# Shaping a nanobody against a viral tail assembly chaperone

The starting design is a 112-residue nanobody that rests its three CDR loops against a mostly helical face of a viral tail assembly chaperone. Every structure and binding outcome here is a computational prediction, and none comes from an assay.

Target sequence: MAEQPRLFNIEDYKTAQRAQDAVKMYLVLPDGTRTDDYLMLVGTESSEFRGAKYVQEQRALEIARKDTIEERMAAVEDARVSVLAACIKGWSFDVPFSGAAAKELLAGAPYLADTVDTFISRRANFFAKPSTASSRTRKRKPS

Starting nanobody: EVQLVESGGGLVQAGGSLRLSCVASGIMSPLSLKAWYRQPPGNERDWVATISIVLIEYADSVKGRFTVSRDNAKNTLYLQMNSLEPEDTATYYCWDAQSNIWGQGTLVTVSS

Co-folded model of the target and the binder:
Amino acid sequence: MAEQPRLFNIEDYKTAQRAQDAVKMYLVLPDGTRTDDYLMLVGTESSEFRGAKYVQEQRALEIARKDTIEERMAAVEDARVSVLAACIKGWSFDVPFSGAAAKELLAGAPYLADTVDTFISRRANFFAKPSTASSRTRKRKPS
Amino acid sequence: EVQLVESGGGLVQAGGSLRLSCVASGIMSPLSLKAWYRQPPGNERDWVATISIVLIEYADSVKGRFTVSRDNAKNTLYLQMNSLEPEDTATYYCWDAQSNIWGQGTLVTVSS
């Protein structure tokens, strides 16, 4: 009895459960050098993303009341970084992981915040076959 | 990778209305700050409106007349322009802050 691959069914369109699975995103240095360091990320359909975004949206009145454009724009960026940090579930660094540490990392590394933002916005990074999920393996020499 | 395409510009009489659209193709962050700018003939590009997840802001010259909005399902940014004045004549551009990508622009001409 051979099982045929299912091409499409309603379950293929149900993305919420798979959106909860974290995926490794390997980090690159600003010069493009790949590293063995990674973040474990969830995407924009995850409960972490949606919940953090909802929380940040409740700040609209507070932010609008700030005195200067510079203060309001800083709060807008803080809101974005807070949502991105909520999507980090772990990392390879020797420093203990925490949500606060993740936010501090992104606040101090704008290029990394942008990298995370792009990664989690690409739906395919989370819904490809497991063997095709975004990952990098270290090699001693090119093949 | 991300392309932004504006549409909806044209010739309109003073006091009229237009709605501009900016459709993004490719991957665009739902968290990225987005904006409308305009470039009047012979002048520099001026900021018009900004929309983010927490804040919407307008240039003083357009407050009360223009409304920015977005439809995440359609990956589209809108600019509703009411009570148009000849001084609103410009090429209008949308901009995505994270990618630093601009659209090619759509011309709005307001005649008296």

Residues are numbered sequentially along each chain, not by an antibody scheme. In CDR1, L31 nestles among target F49, R80, V83 and L84, while S29 hydrogen-bonds to target D117. CDR2 lays I53, V54 and L55 around target V76 and A79, and its E57 forms a salt bridge with target R72. From CDR3, Q98 reaches target D114, D117 and T118.

Each round mutates the parent sequence, meaning the best design so far.

## The three loops around target R80 and D117

Round 1 makes V54F + Q98G, and predicted binding is stronger. Like the valine, F54 touches target Q56, V76 and A79, but it trades I63 for R80 and V83 as the pose shifts. G98 gives up the glutamine's hydrogen bonds to target T118 and the D114 backbone. The ring may cover the helical surface better, or glycine may let the loops settle. Both mutations enter the parent sequence.

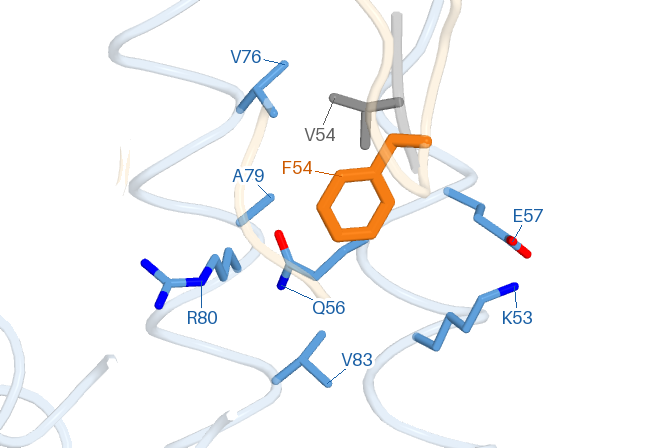
V54F near target Q56, V76, A79, R80 and V83, with the old side chain gray, the new one orange and target residues blue. The close-ups each come from a single predicted structure, whose polar contacts are dashed; the text follows the consensus of the predictions, so the two can differ.

Round 2 tries I27L + L31I, which is predicted to diminish binding sharply. In the parent, I27 meets target T118, and L31 lies against target F49, R80 and D117. The variant cannot be placed reliably, so its contacts are unknown. Each swap only moves a branch point, suggesting that shape matters at one or both sites.

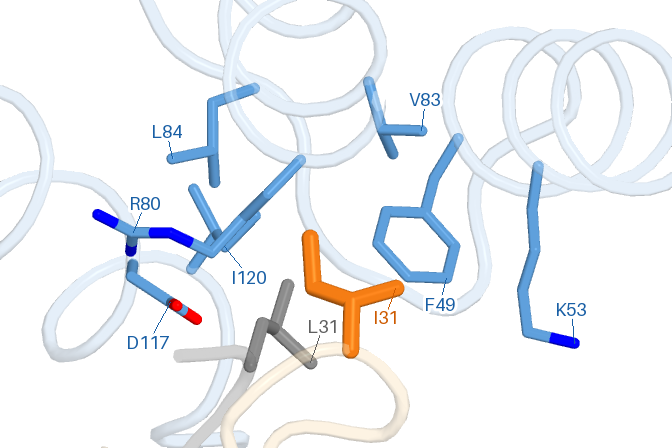
L31I beside target F49, R80, V83, L84 and D117.

With I27V + G98A in round 3, predicted binding is much weaker. The nanobody shifts, taking residue 27 from target T118 to S121 and R122. A98 now leans on target D117, where glycine only grazed R80 and D114. The added methyl may crowd this spot, but the contacts do not clearly explain so large a loss.

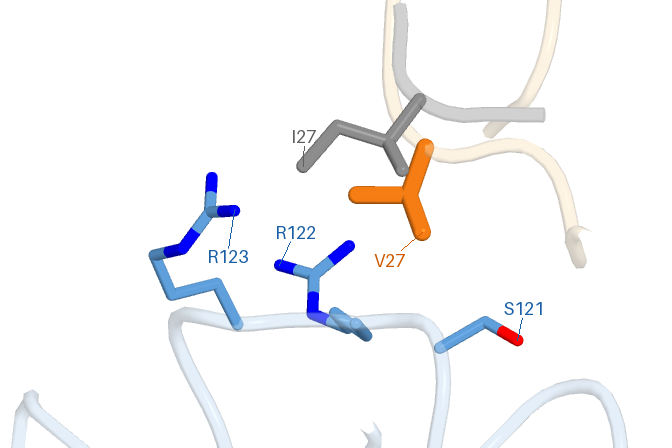
I27V near target S121, R122 and R123, with the old binder overlaid on the new pose.

Round 4 brings S32H + I53N, and predicted binding falls steeply. S32 had touched target R80 and made a backbone hydrogen bond to target D117, while I53 only brushed target K53 and E57. No dependable pose emerges for the variant. Histidine could be too bulky here, or asparagine too polar.

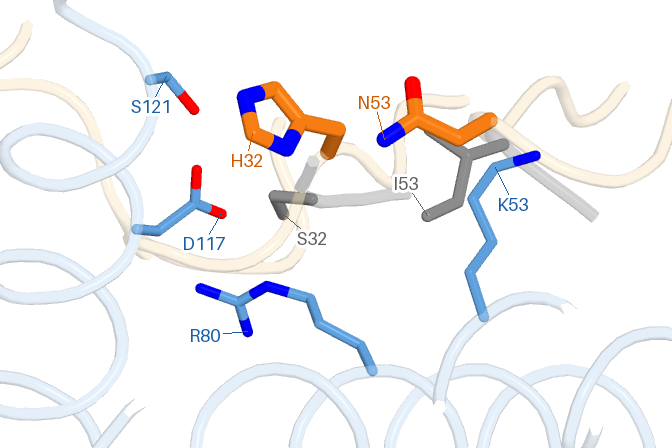
S32H + I53N overlaid on the earlier pose, near target K53, R80, D117 and S121.

In round 5, E57W + G98Y gives far weaker predicted binding, again without a trustworthy pose. Tryptophan cannot replace the glutamate's salt bridge to target R72, and tyrosine needs much more room than glycine near target R80 and D114. Either could be responsible.

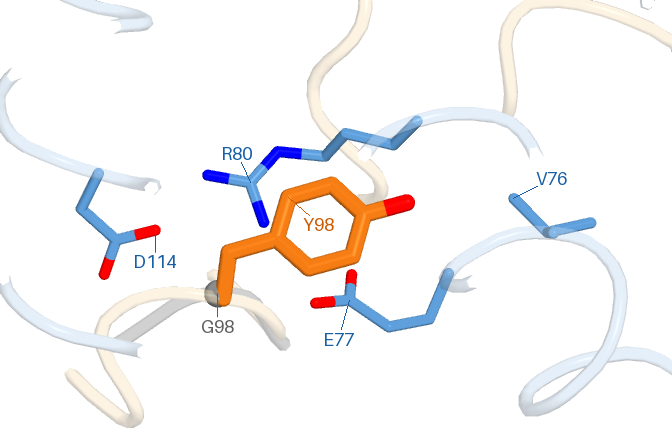
G98Y with target V76, E77, R80 and D114.

## The helical face at target V76 and its flanks

Round 6 introduces S52Q + I53F, which is predicted to boost binding. S52 had only skimmed target V76, whereas Q52 rests on it and hydrogen-bonds to target E77. With the pose shifting, F53 spreads across target K53, Q56, E57, V76, A79, R80 and V83, far beyond the isoleucine's light touch. A flat ring plausibly suits this mix of small hydrophobic residues and the carbon stems of long polar ones. Both mutations are carried forward.

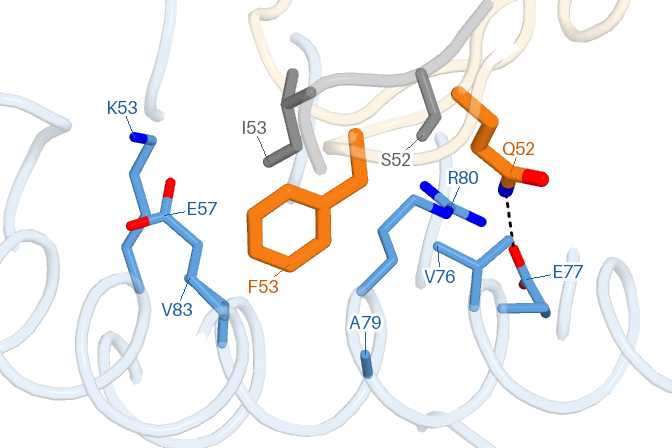
S52Q + I53F among target K53, E57, V76, E77, R80 and V83.

Round 7 tests M28I + F53I, and predicted binding is much weaker. Of the ring's broad footprint, I53 retains only target R80, and Q52 loses its bond to target E77. Residue 28, previously without a steady partner, just grazes target S121. Removing the ring looks the likelier cause.

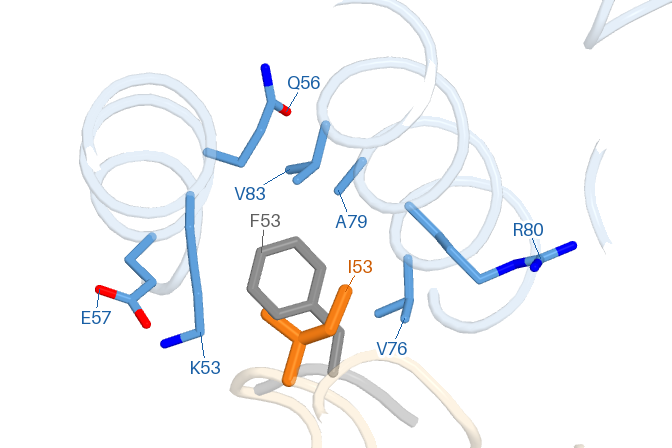
F53I facing target K53, Q56, E57, V76, A79, R80 and V83.

For P30I + A97K in round 8, predicted binding is stronger. I30 keeps the proline's contact with target F49 and adds target K53. A97 had no lasting contact, but K97 forms a salt bridge with target D114. Extra packing and a matched charge could each help, and both mutations join the parent sequence.

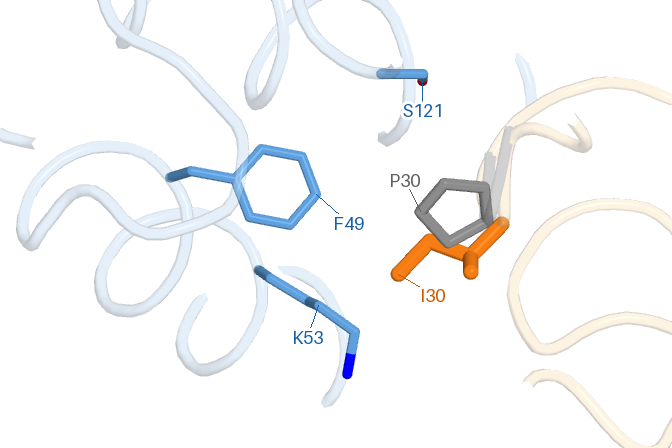
P30I next to target F49, K53 and S121.

Round 9, Q52S + F53L, is predicted to diminish binding greatly. The short serine loses the bond to target E77 and scarcely reaches target V76, while L53 holds on to target K53 alone. Together with round 7, this suggests that a branched hydrophobic side chain cannot stand in for the ring.

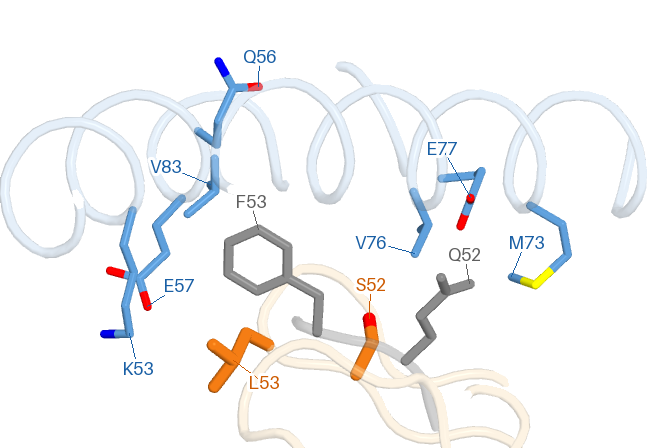
Q52S + F53L near target K53, Q56, E57, V76 and E77.

## CDR1 at target D117, CDR2 at target E77

Round 10 pairs S29T + Q52N, and predicted binding drops sharply. N52 preserves the glutamine's contact with target V76 and its bond to target E77. T29, however, loses the serine's hydrogen bond to target D117, and K97 ends up near the like-charged target R80. These changes may explain the drop, although S32 gains a backbone bond to target D117.

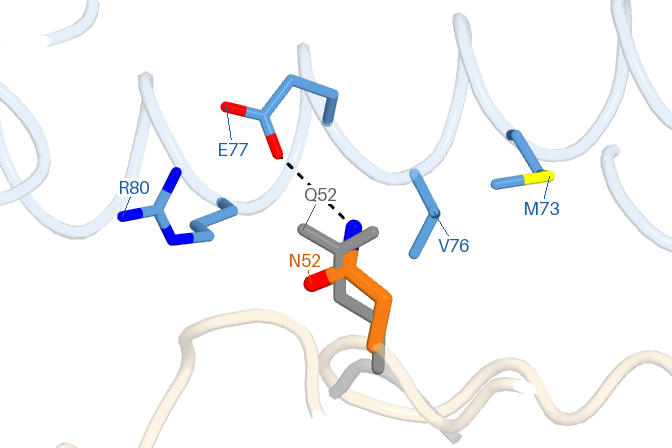
Q52N alongside target M73, V76, E77 and R80.

Round 11 makes L31F + Y58F, leaving predicted binding far weaker. F31 keeps the leucine's neighbors and adds target D117, while residue 58 loses a faint contact with target I69. The bond from Q52 to target E77 also disappears. The larger residue at 31 may disturb how CDR2 sits, even though its own contacts look intact.

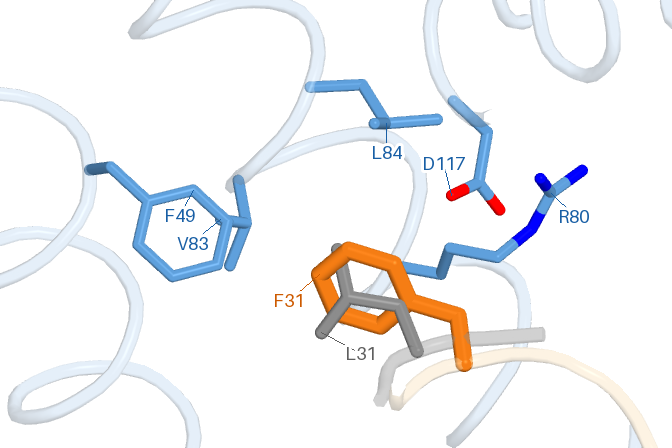
L31F among target F49, R80, V83, L84 and D117.

In round 12, Q52L + F54V is predicted to diminish binding substantially. L52 touches target M73 and V76, but its side chain cannot hydrogen-bond to target E77. The parent's F54 by now covers target E57, A60, I63, V76 and A79, of which valine reaches only E57 and A60. I30 also parts from target K53, and framework W47 from target I69, suggesting a generally looser fit.

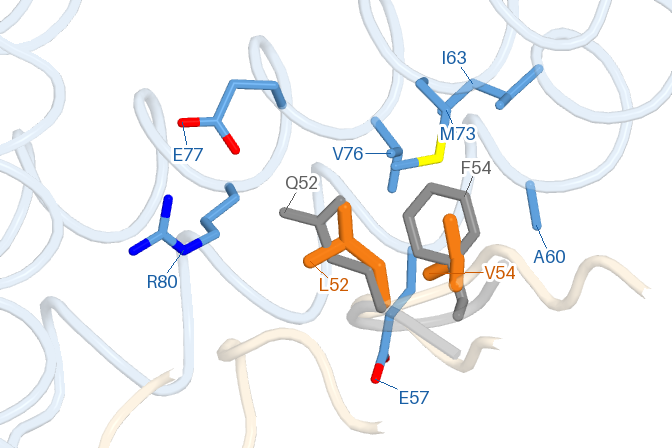
Q52L + F54V with target E57, A60, I63, M73, V76 and E77.

## The rim and center of the binding face

Round 13 tries S32A + E57W, and predicted binding is weaker. Residue 32 brushes target R80 and D117 as before. W57 stays against target I69 and gains target M73, but the salt bridge to target R72 is gone, as is the contact between W47 and target I69. The new hydrophobic contact apparently fails to repay those losses.

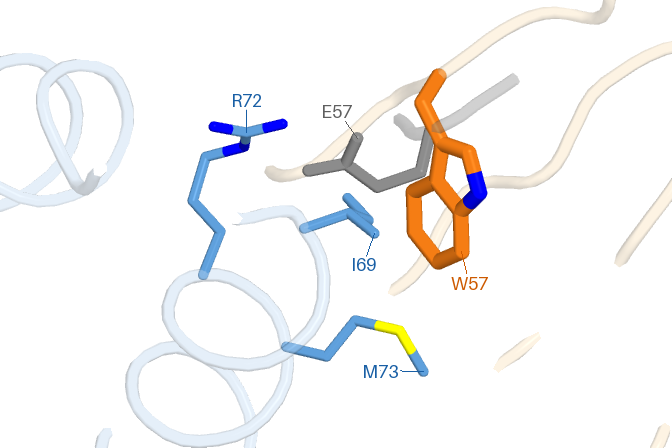
Binder E57W beside target I69, R72 and M73.

Round 14 makes I30G + Q52M, which is predicted to diminish binding. Glycine gives up the packing against target F49 and K53, and may make the loop floppier. M52 lies along target M73, V76 and E77 without the glutamine's hydrogen bond, and F53 slips off target V76. Both sites may contribute.

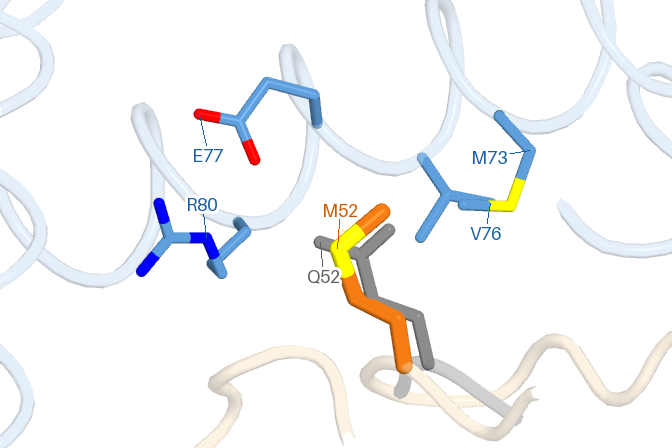
Q52M near target M73, V76, E77 and R80.

With F53H + F54I in round 15, predicted binding is far weaker. H53 gains a hydrogen bond to target E57, but its footprint shrinks to target K53 and E57. I54 meets only target E57 and A60. Neither now reaches target V76 or A79, a loss that seems to outweigh the new polar bond.

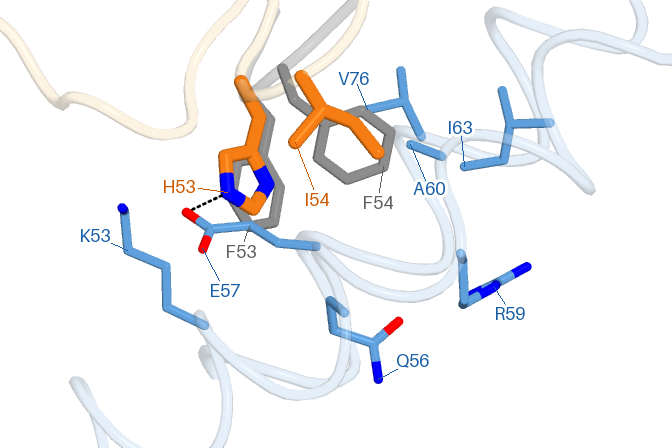
F53H + F54I among target K53, Q56, E57, A60, I63 and V76.

## What this target wants

The best design is the one from round 8, carrying P30I + S52Q + I53F + V54F + A97K + Q98G. Its predicted binding is much stronger than the starting design's, and its interface is modelled with confidence.

Final nanobody: EVQLVESGGGLVQAGGSLRLSCVASGIMSILSLKAWYRQPPGNERDWVATIQFFLIEYADSVKGRFTVSRDNAKNTLYLQMNSLEPEDTATYYCWDKGSNIWGQGTLVTVSS

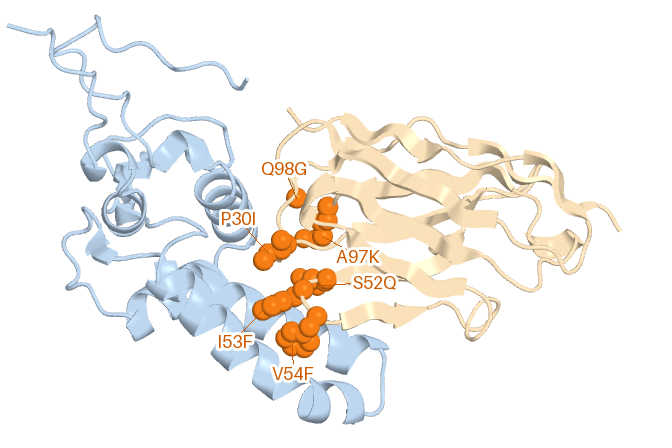
The whole final complex, with the target pale blue, the binder pale orange and side chains that differ from the start as orange spheres.

Because mutations came in pairs, the preferences of single positions are inferences. The predictions favor phenylalanines at binder positions 53 and 54, covering the helical face around target V76 and A79. In CDR1, they favor leucine at 31 and isoleucine at 30, both against target F49.

Around that hydrophobic center, they favor matched polar partners: binder S29 with target D117, Q52 with target E77, E57 with target R72, and K97 with target D114. Glycine appears to suit position 98.

The predictions argue against aliphatic or polar replacements for the two rings, added bulk at 31 or 98, and trading a hydrogen bond or salt bridge for a greasier contact. Even conservative CDR1 swaps at 27, 29 and 31 deserve caution, since each appears only in variants with much weaker predicted binding.